# A nanobody against archaeal prefoldin subunit beta

The starting design was a 116-residue nanobody with no settled position on its target, prefoldin subunit beta from Archaea. All structures and outcomes here were computed rather than measured, with changes in binding read from how a predictive model rated each variant's interface.

Target: MQKIPPNIQHEIQQFQQMEQQYQMVAAQKQKLSIELNETTLALQELEKEADIVYKSIGSILVKTDKEELKKELGEKKENLDVRLKTLERQEQRLLEKLKNMRAKIEQMLGSAGVQAG

Starting nanobody: QVQLQESGGGLVQAGGSLRLSCAASGNTLSIVRMGWYRQAPGKEREFVAGIIGSRTNYADSVKGRFTISRDNAKNTVYLQMNSLKPEDTAVYYCAALTVTRFKQYWGQGTQVTVSS

Co-folded model of the target and the binder:
């Protein structure tokens, strides 16, 4: 940032670092949302009257106990719900920090004489 | 990535008014400056108005006639153009400056034509 004063450069670098963290949290939230949806759909299928169920272990299907799989997936769903709520809170905290940092950078640019246009 | 979409251009008689809008989408959190430029046929693109936070700046040729404003909730900037003159005829472009890449992003432009 050759045209930007060193103190503003520091704030911009902090913004960029926080933005990367925000993007990482958003990506992880999306991944867990997909897993939650898949787990929810699997639980819905297990509520149907299928007698024989299989579980994928690597590249093979293993016959497994329906009620034990329901318990396993239910616990997975609860874990995903908690983790998603945590990520949502973290995402919102990062968003508020980014908005505040942007406002500070805007003010510093005005005080340094950087034209609005 | 930031995308800008202008609207509100058109044909108007001299002395009339138009309001241009520019909606920003994508990575709008990194936008620190928004503004309007214009380009008349055969001329270079020239600055019209800009906004950083609450601070505004205008080209001398539009001061007192044009007002730039911003709606942060909608990520939208406006240009209220009053007392329009034939020399205001141009394609008006929205621009956004981001800190993440130090890059100015441009909209596609909207035509403003002021008839005598």
């Amino acid at each position: 940032m050759q045209k930007i004063p060193p103190n503003i450069q520091h704030e911009i670098q902090q913004f960029q670092q926080m933005e990367q963290q925000y993007q990482m949290v958003a990506a992880q939230k999306q991944k867990l949302s997909i897993e939650l949806n898949e787990t929810t759909l699997a639980l819905q299928e297990l509520e149907k009257e299928a007698d024989i169920v299989y579980k994928s272990i690597g590249s093979i299907l293993v016959k497994t106990d329906k009620e034990e799989l329901k318990k396993e997936l239910g616990e997975k769903k609860e874990n995903l719900d908690v983790r998603l709520k945590t990520l949502e809170r973290q995402e919102q905290r990062l968003l508020e920090k980014l908005k505040n940092m942007r406002a500070k950078i805007e003010q510093m640019l005005g005080s340094a004489g950087v034209q609005a246009g | 990535q930031v995308q800008l979409q202008e609207s509100g251009g058109g044909l108007v008689q001299a002395g009339g008014s138009l309001r241009l809008s520019c909606a920003a989408s994508g990575n709008t959190l990194s936008i620190v400056r928004m503004g309007w430029y214009r380009q008349a046929p055969g001329k270079e693109r020239e600055f019209v108005a800009g906004i950083i936070g609450s601070r505004t700046n205008y080209a001398d040729s539009v001061k007192g006639r044009f007002t730039i404003s911003r709606d942060n909730a909608k990520n939208t900037v406006y240009l209220q153009m009053n007392s329009l003159k034939p020399e205001d005829t141009a394609v008006y472009y929205c621009a956004a400056l981001t800190v993440t890449r130090f890059k100015q992003y441009w909209g596609q432009g909207t035509q403003v034509t002021v008839s005598s």

Numbering is sequential along each chain, without an antibody scheme. Each round changed the nanobody and compared it with the reference, the best design up to then.

## CDR2, CDR1 and the target's C-terminal end

Round 1 tried I52->L in CDR2, and predicted binding improved. The design now had a defined pose, with L52 against the target's helical residues E106 and L109. Leucine is the same size as isoleucine but branches farther from the backbone, which may have suited this surface. The variant became the reference.

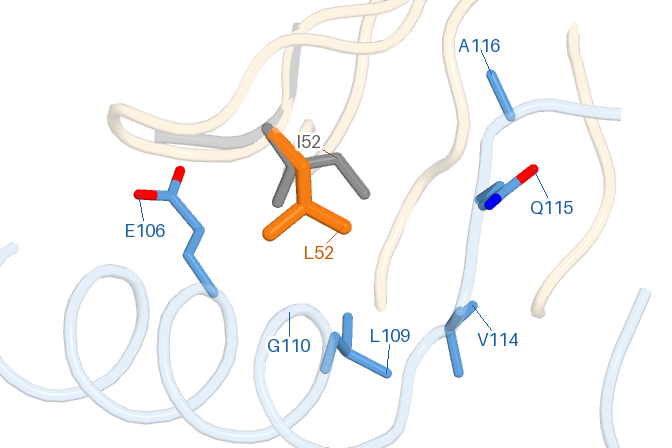
I52->L near target E106, L109 and A116, with the old side chain in gray, the new in orange and target residues in blue. Each close-up shows one of several predicted models, with close polar atoms joined by dashes; only those that persist from model to model count as bonds in the text.

In round 2, G53->F and R55->K, both in CDR2, were strongly disfavored by the calculation. G53 had only grazed target E106, and R55 had lain against target G110. The variant could not be placed reliably and was dropped. Phenylalanine may have crowded the helix, but the two effects could not be separated.

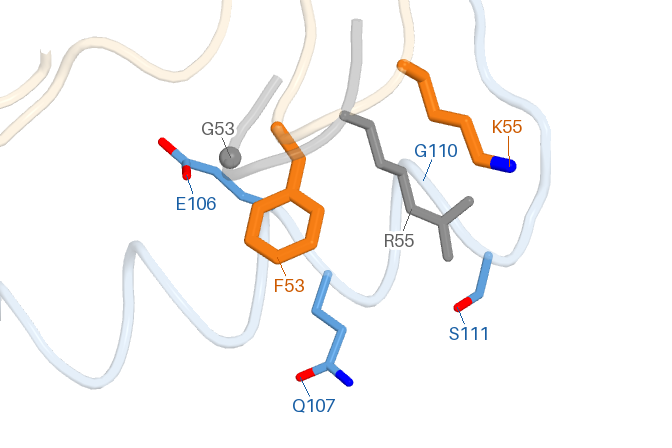
G53->F and R55->K beside target E106, Q107, G110 and S111.

Round 3 combined R33->Y in CDR1 with R55->N, and predicted binding fell sharply. R33 had hydrogen-bonded to the backbone of V114 and Q115 in the target's C-terminal tail, while resting against both and A116. With both arginines replaced, no dependable pose remained, and the reference stood.

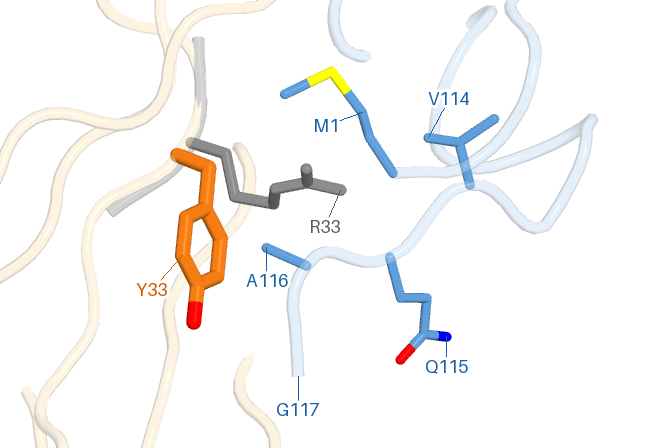
R33->Y with target tail residues V114 to G117.

Smaller residues at the same positions, R33->S and R55->V, were predicted to be deleterious in round 4. The pose was again uncertain, and neither swap was kept. Serine probably could not reach the tail backbone, though the loss of R55 on target G110 may also have mattered.

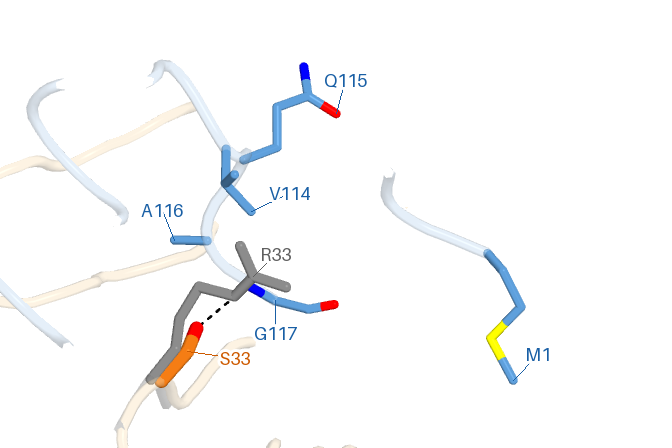
R33->S near target M1, V114, Q115 and A116.

## CDR3 and CDR1 across the helices and termini

The modelled interaction got weaker with F102->Q in round 5. This CDR3 phenylalanine had nestled against the target's I4, I12 and L109, all hydrophobic. A flexible, polar glutamine was presumably a poor partner for them. The variant lacked a clear pose, so F102 stayed.

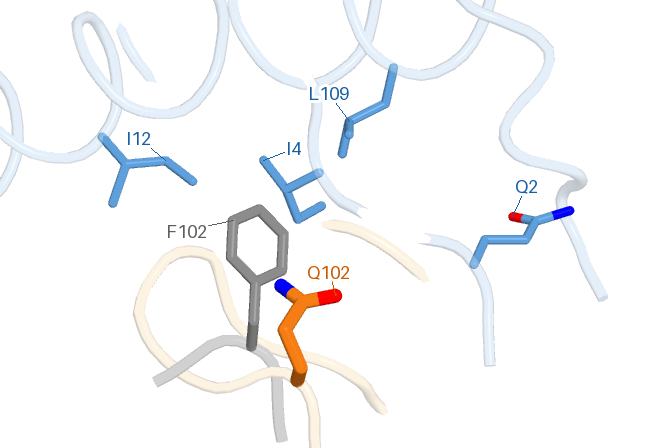
F102->Q among target Q2, I4, I12 and L109.

Round 6 made R33->T alone, which reduced predicted binding. Where arginine had bonded to the tail backbone, threonine left the complex without a reliable arrangement. This isolated a need for R33, plausibly for its long reach and hydrogen-bond donors, and it was retained.

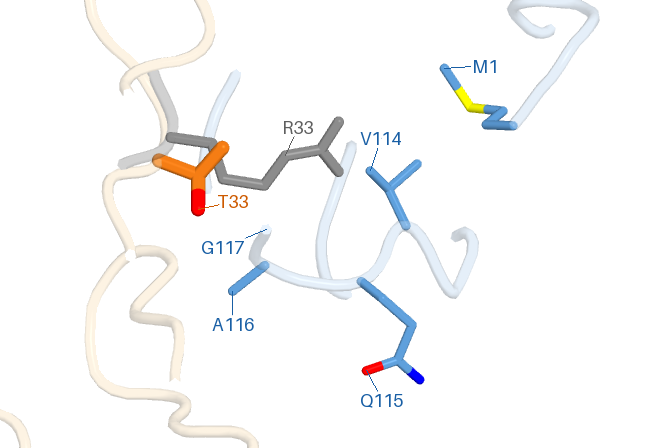
R33->T next to target V114, Q115 and A116.

Round 7 paired V32->I in CDR1 with R101->G in CDR3, and the calculation favored the result. V32 had touched target E106 and L109, whereas the larger I32 lay against R102 and E106. R101 had held no consistent contact, and G101 just brushed target Q16, while the nanobody's T100 lost its backbone hydrogen bond to Q16. A better fit on the helix or the removal of an idle charge could explain the gain. Both swaps entered the reference.

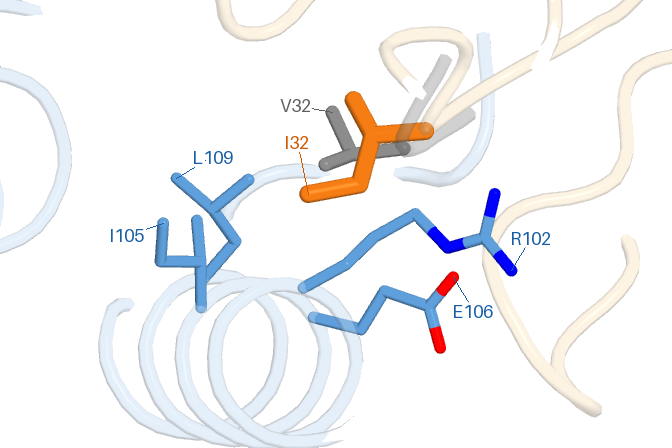
V32->I against target R102, I105, E106 and L109.

With T100->E in round 8, the modelled interaction became much weaker. This CDR3 threonine had leaned on target Q16 and hydrogen-bonded to target E19. Glutamate would put a negative charge beside E19 and remove a hydroxyl donor, a likely reason why no firm pose emerged. The swap was discarded.

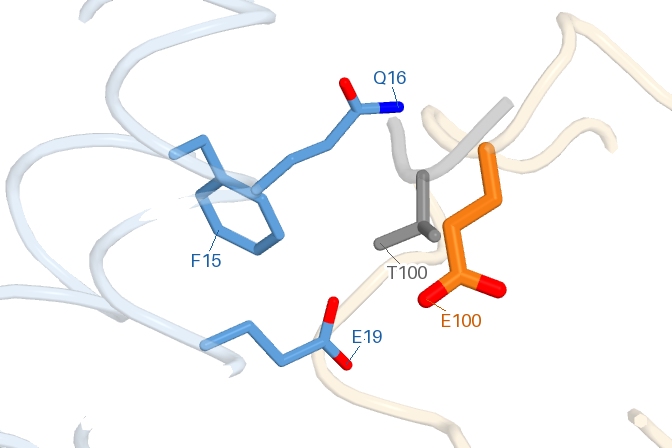
T100->E facing target F15, Q16 and E19.

## The C-terminal tail and the flanking helices

R33->V, in round 9, was predicted to be deleterious. Valine still touched target A116 but could not make arginine's bond to the Q115 backbone. The nanobody's framework residue F47 gained contact with A116, while its L52 lost A116 and its F102 lost L109. Nonpolar contact apparently could not replace the hydrogen bond, and R33 remained.

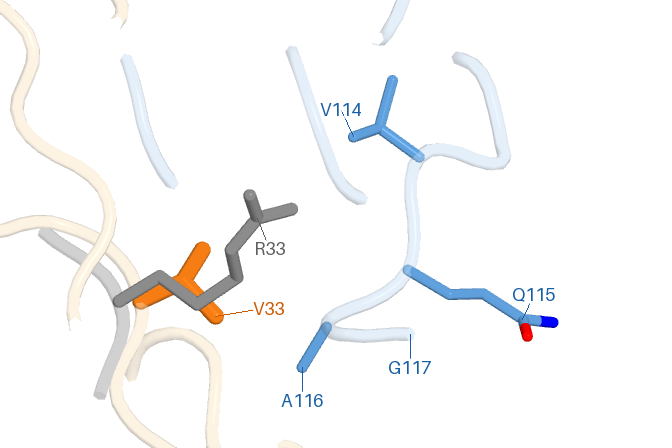
R33->V alongside target V114 to G117.

Round 10 introduced R33->F with N57->M in CDR2, and predicted binding was greatly reduced. F33 kept contact with target A116 but not the bond to Q115. N57 had also hydrogen-bonded to Q115, whereas M57 found no lasting partner. The nanobody's F47 came away from G117, and L52 from E106 and A116. Losing both polar links probably loosened the tail, and the pair was rejected.

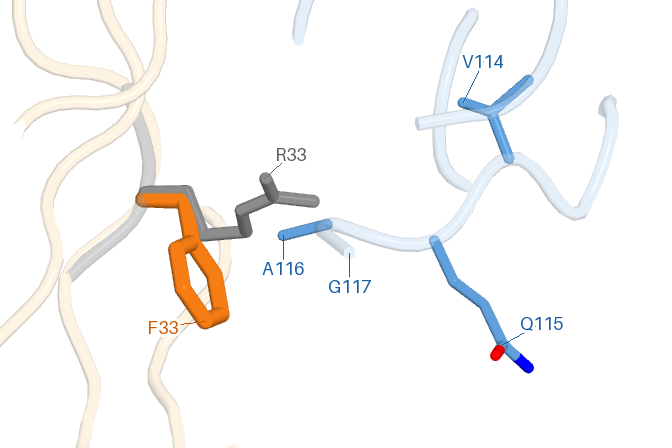
R33->F beside target Q115, A116 and G117.

The calculation disfavored round 11's CDR1 pair, N27->R and R33->Q. N27 had hydrogen-bonded to target E19, which R27 hardly reached despite its opposite charge. Q33 touched A116 but missed the Q115 backbone, perhaps being too short. Elsewhere on the nanobody, N57 gained a bond to the A116 backbone, L29 traded target L98 for Y22, and L52 lost E106. The reference was unchanged.

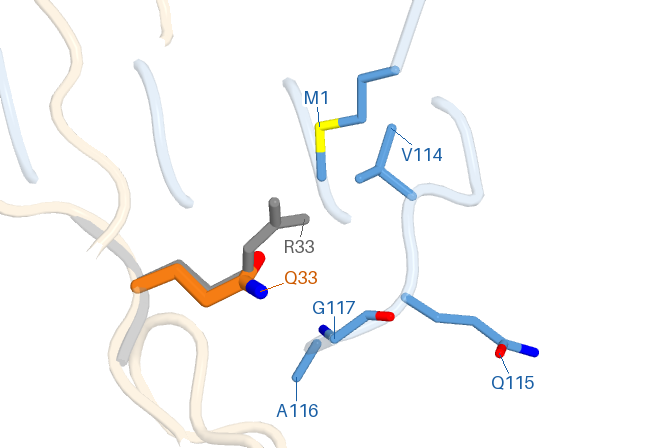
R33->Q near target M1, V114, Q115 and A116.

In round 12, R55->Y weakened the modelled interaction. Tyrosine preserved the contact with target G110 and added a hydrogen bond to S111, although the nanobody's L52 lost touch with A116. These contacts did not clearly explain the decline, and R55 was kept.

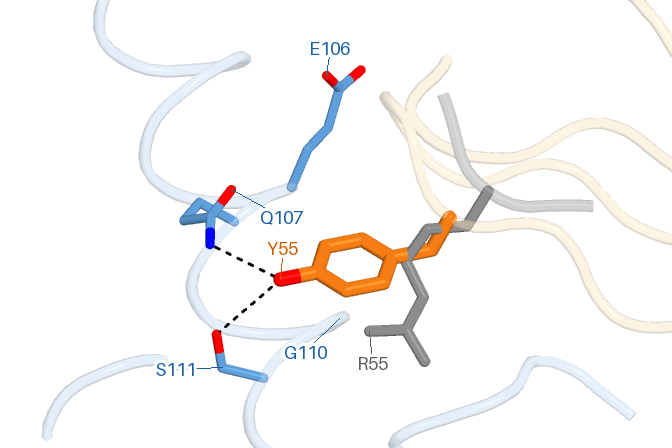
R55->Y by target E106, Q107, G110 and S111.

Round 13's swap, N57->H, was predicted to be about neutral. Histidine maintained asparagine's hydrogen bond to target Q115 and also rested against that residue. Either polar side chain seemed able to serve here, and the reference kept N57.

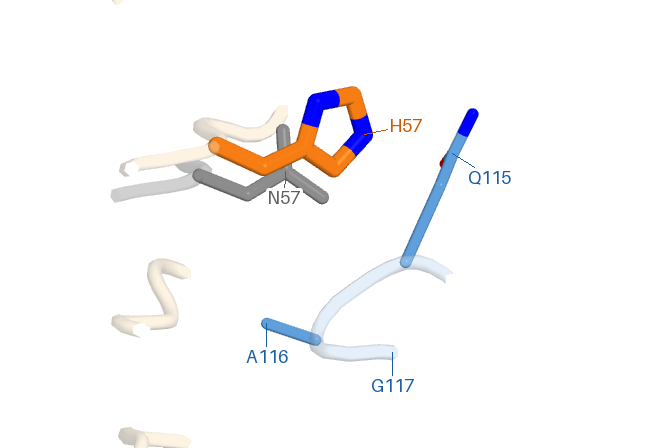
N57->H with target Q115, A116 and G117.

## CDR1 and its partner loops along the helices

Round 14 joined I31->W in CDR1 to I51->V in CDR2, and predicted binding dropped steeply. The isoleucines had made only glancing contact, I31 with target R102 and I51 with target A116. Such light contacts did not explain why the pose became uncertain, though altered loop shapes might. Neither swap was carried forward.

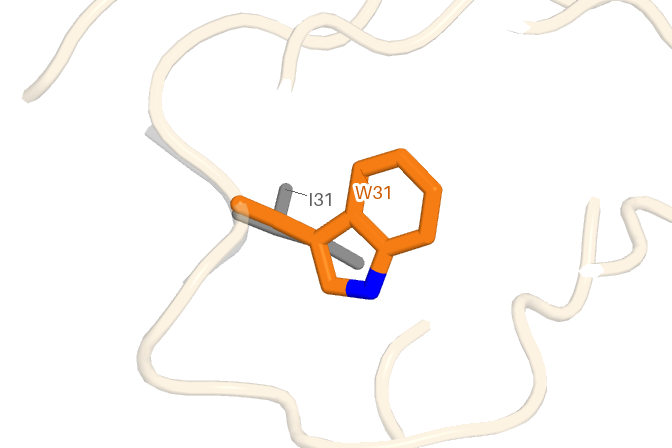
I31->W, with no target residue close enough to be drawn.

N27->K and L52->F were strongly disfavored together in round 15. K27 merely skimmed target E19 and Q23, without asparagine's bond to E19. L52 had spanned target E106, L109 and A116, but F52 kept only L109. The nanobody's R33 lost its bond to Q115 and F47 lost G117, while L29 moved from L98 to Y22 and F102 picked up M1. The bulky ring may have displaced the tail, though its effect was not isolated. The pair was set aside.

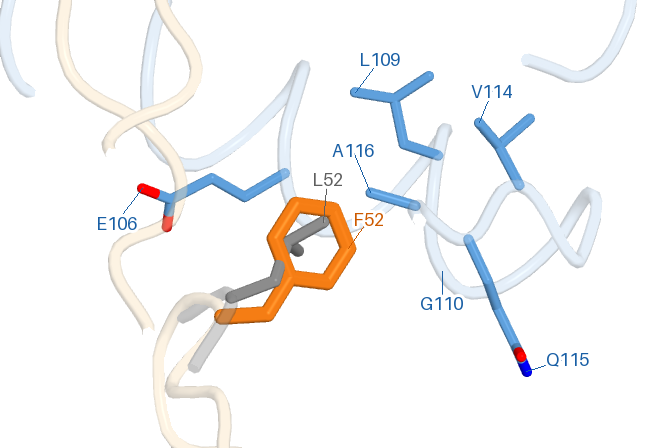
L52->F near target E106, L109, V114 and A116.

Round 16 brought L29->Y in CDR1 and F102->Y in CDR3, a combination predicted to be beneficial. Y29 kept leucine's contacts with target L95 and L98 and its backbone bond to R102. It also reached F15, E19 and Y22, hydrogen-bonding to E19 and Q23. Y102 held on to target I4 and I12, gave up L109, and lay along Q2, K3 and P5, with a backbone-to-backbone bond to Q2. The nanobody's N27 lost its bond to E19, while T100 gained packing there. Both tyrosines widened their contacts, so either or both may have driven the gain, and both were adopted.

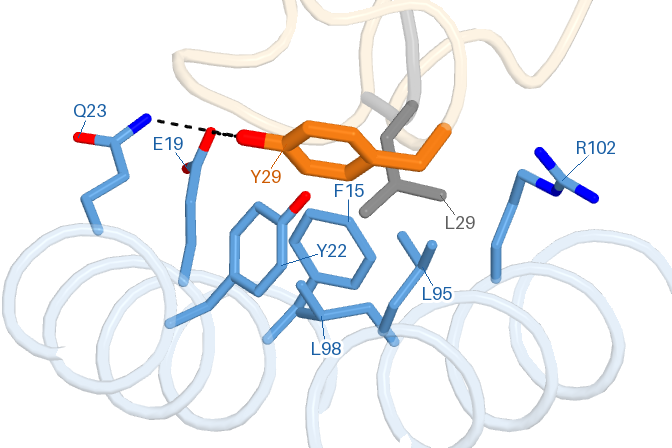
L29->Y among target F15, E19, Y22, Q23, L95, L98 and R102.

## The whole interface

The best design was that of round 16, carrying L29->Y, V32->I, I52->L, R101->G and F102->Y. Its predicted binding was far better than the start's, though the interface was modelled with only moderate confidence.

Final nanobody: QVQLQESGGGLVQAGGSLRLSCAASGNTYSIIRMGWYRQAPGKEREFVAGILGSRTNYADSVKGRFTISRDNAKNTVYLQMNSLKPEDTAVYYCAALTVTGYKQYWGQGTQVTVSS

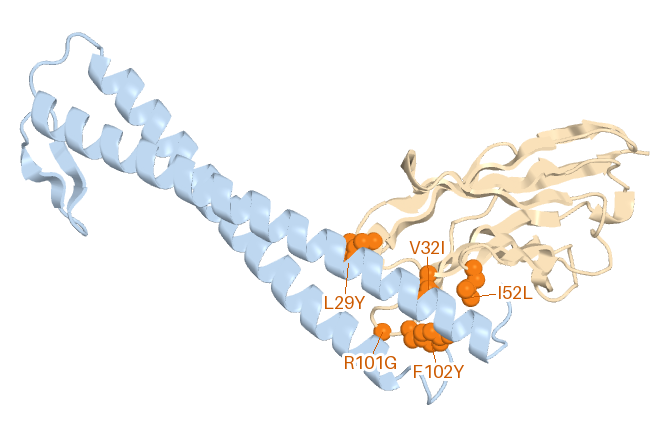
The final complex, with the target in pale blue, the nanobody in pale orange and side chains that differ from the start as orange spheres.

The predictions favored a binder that covered the target's helices and held both termini. On the helices, that meant tyrosine at nanobody position 29 bridging hydrophobic and polar residues, aliphatic side chains at 32 and 52 near target E106, and V99 against target I12, F15 and I105. Threonine at 100 suited target E19, and an aromatic ring at 102 suited the patch around target I4 and I12. Y29, Y102, I32 and G101 were supported only as members of pairs.

At the C-terminal end, the predictions favored arginine at 33 for the Q115 backbone, asparagine or histidine at 57, and arginine at 55 over target G110. They argued against replacing R33, placing an acid at 100 or trading the ring at 102 for glutamine, and less directly against bulky rings at 31, 52 and 53.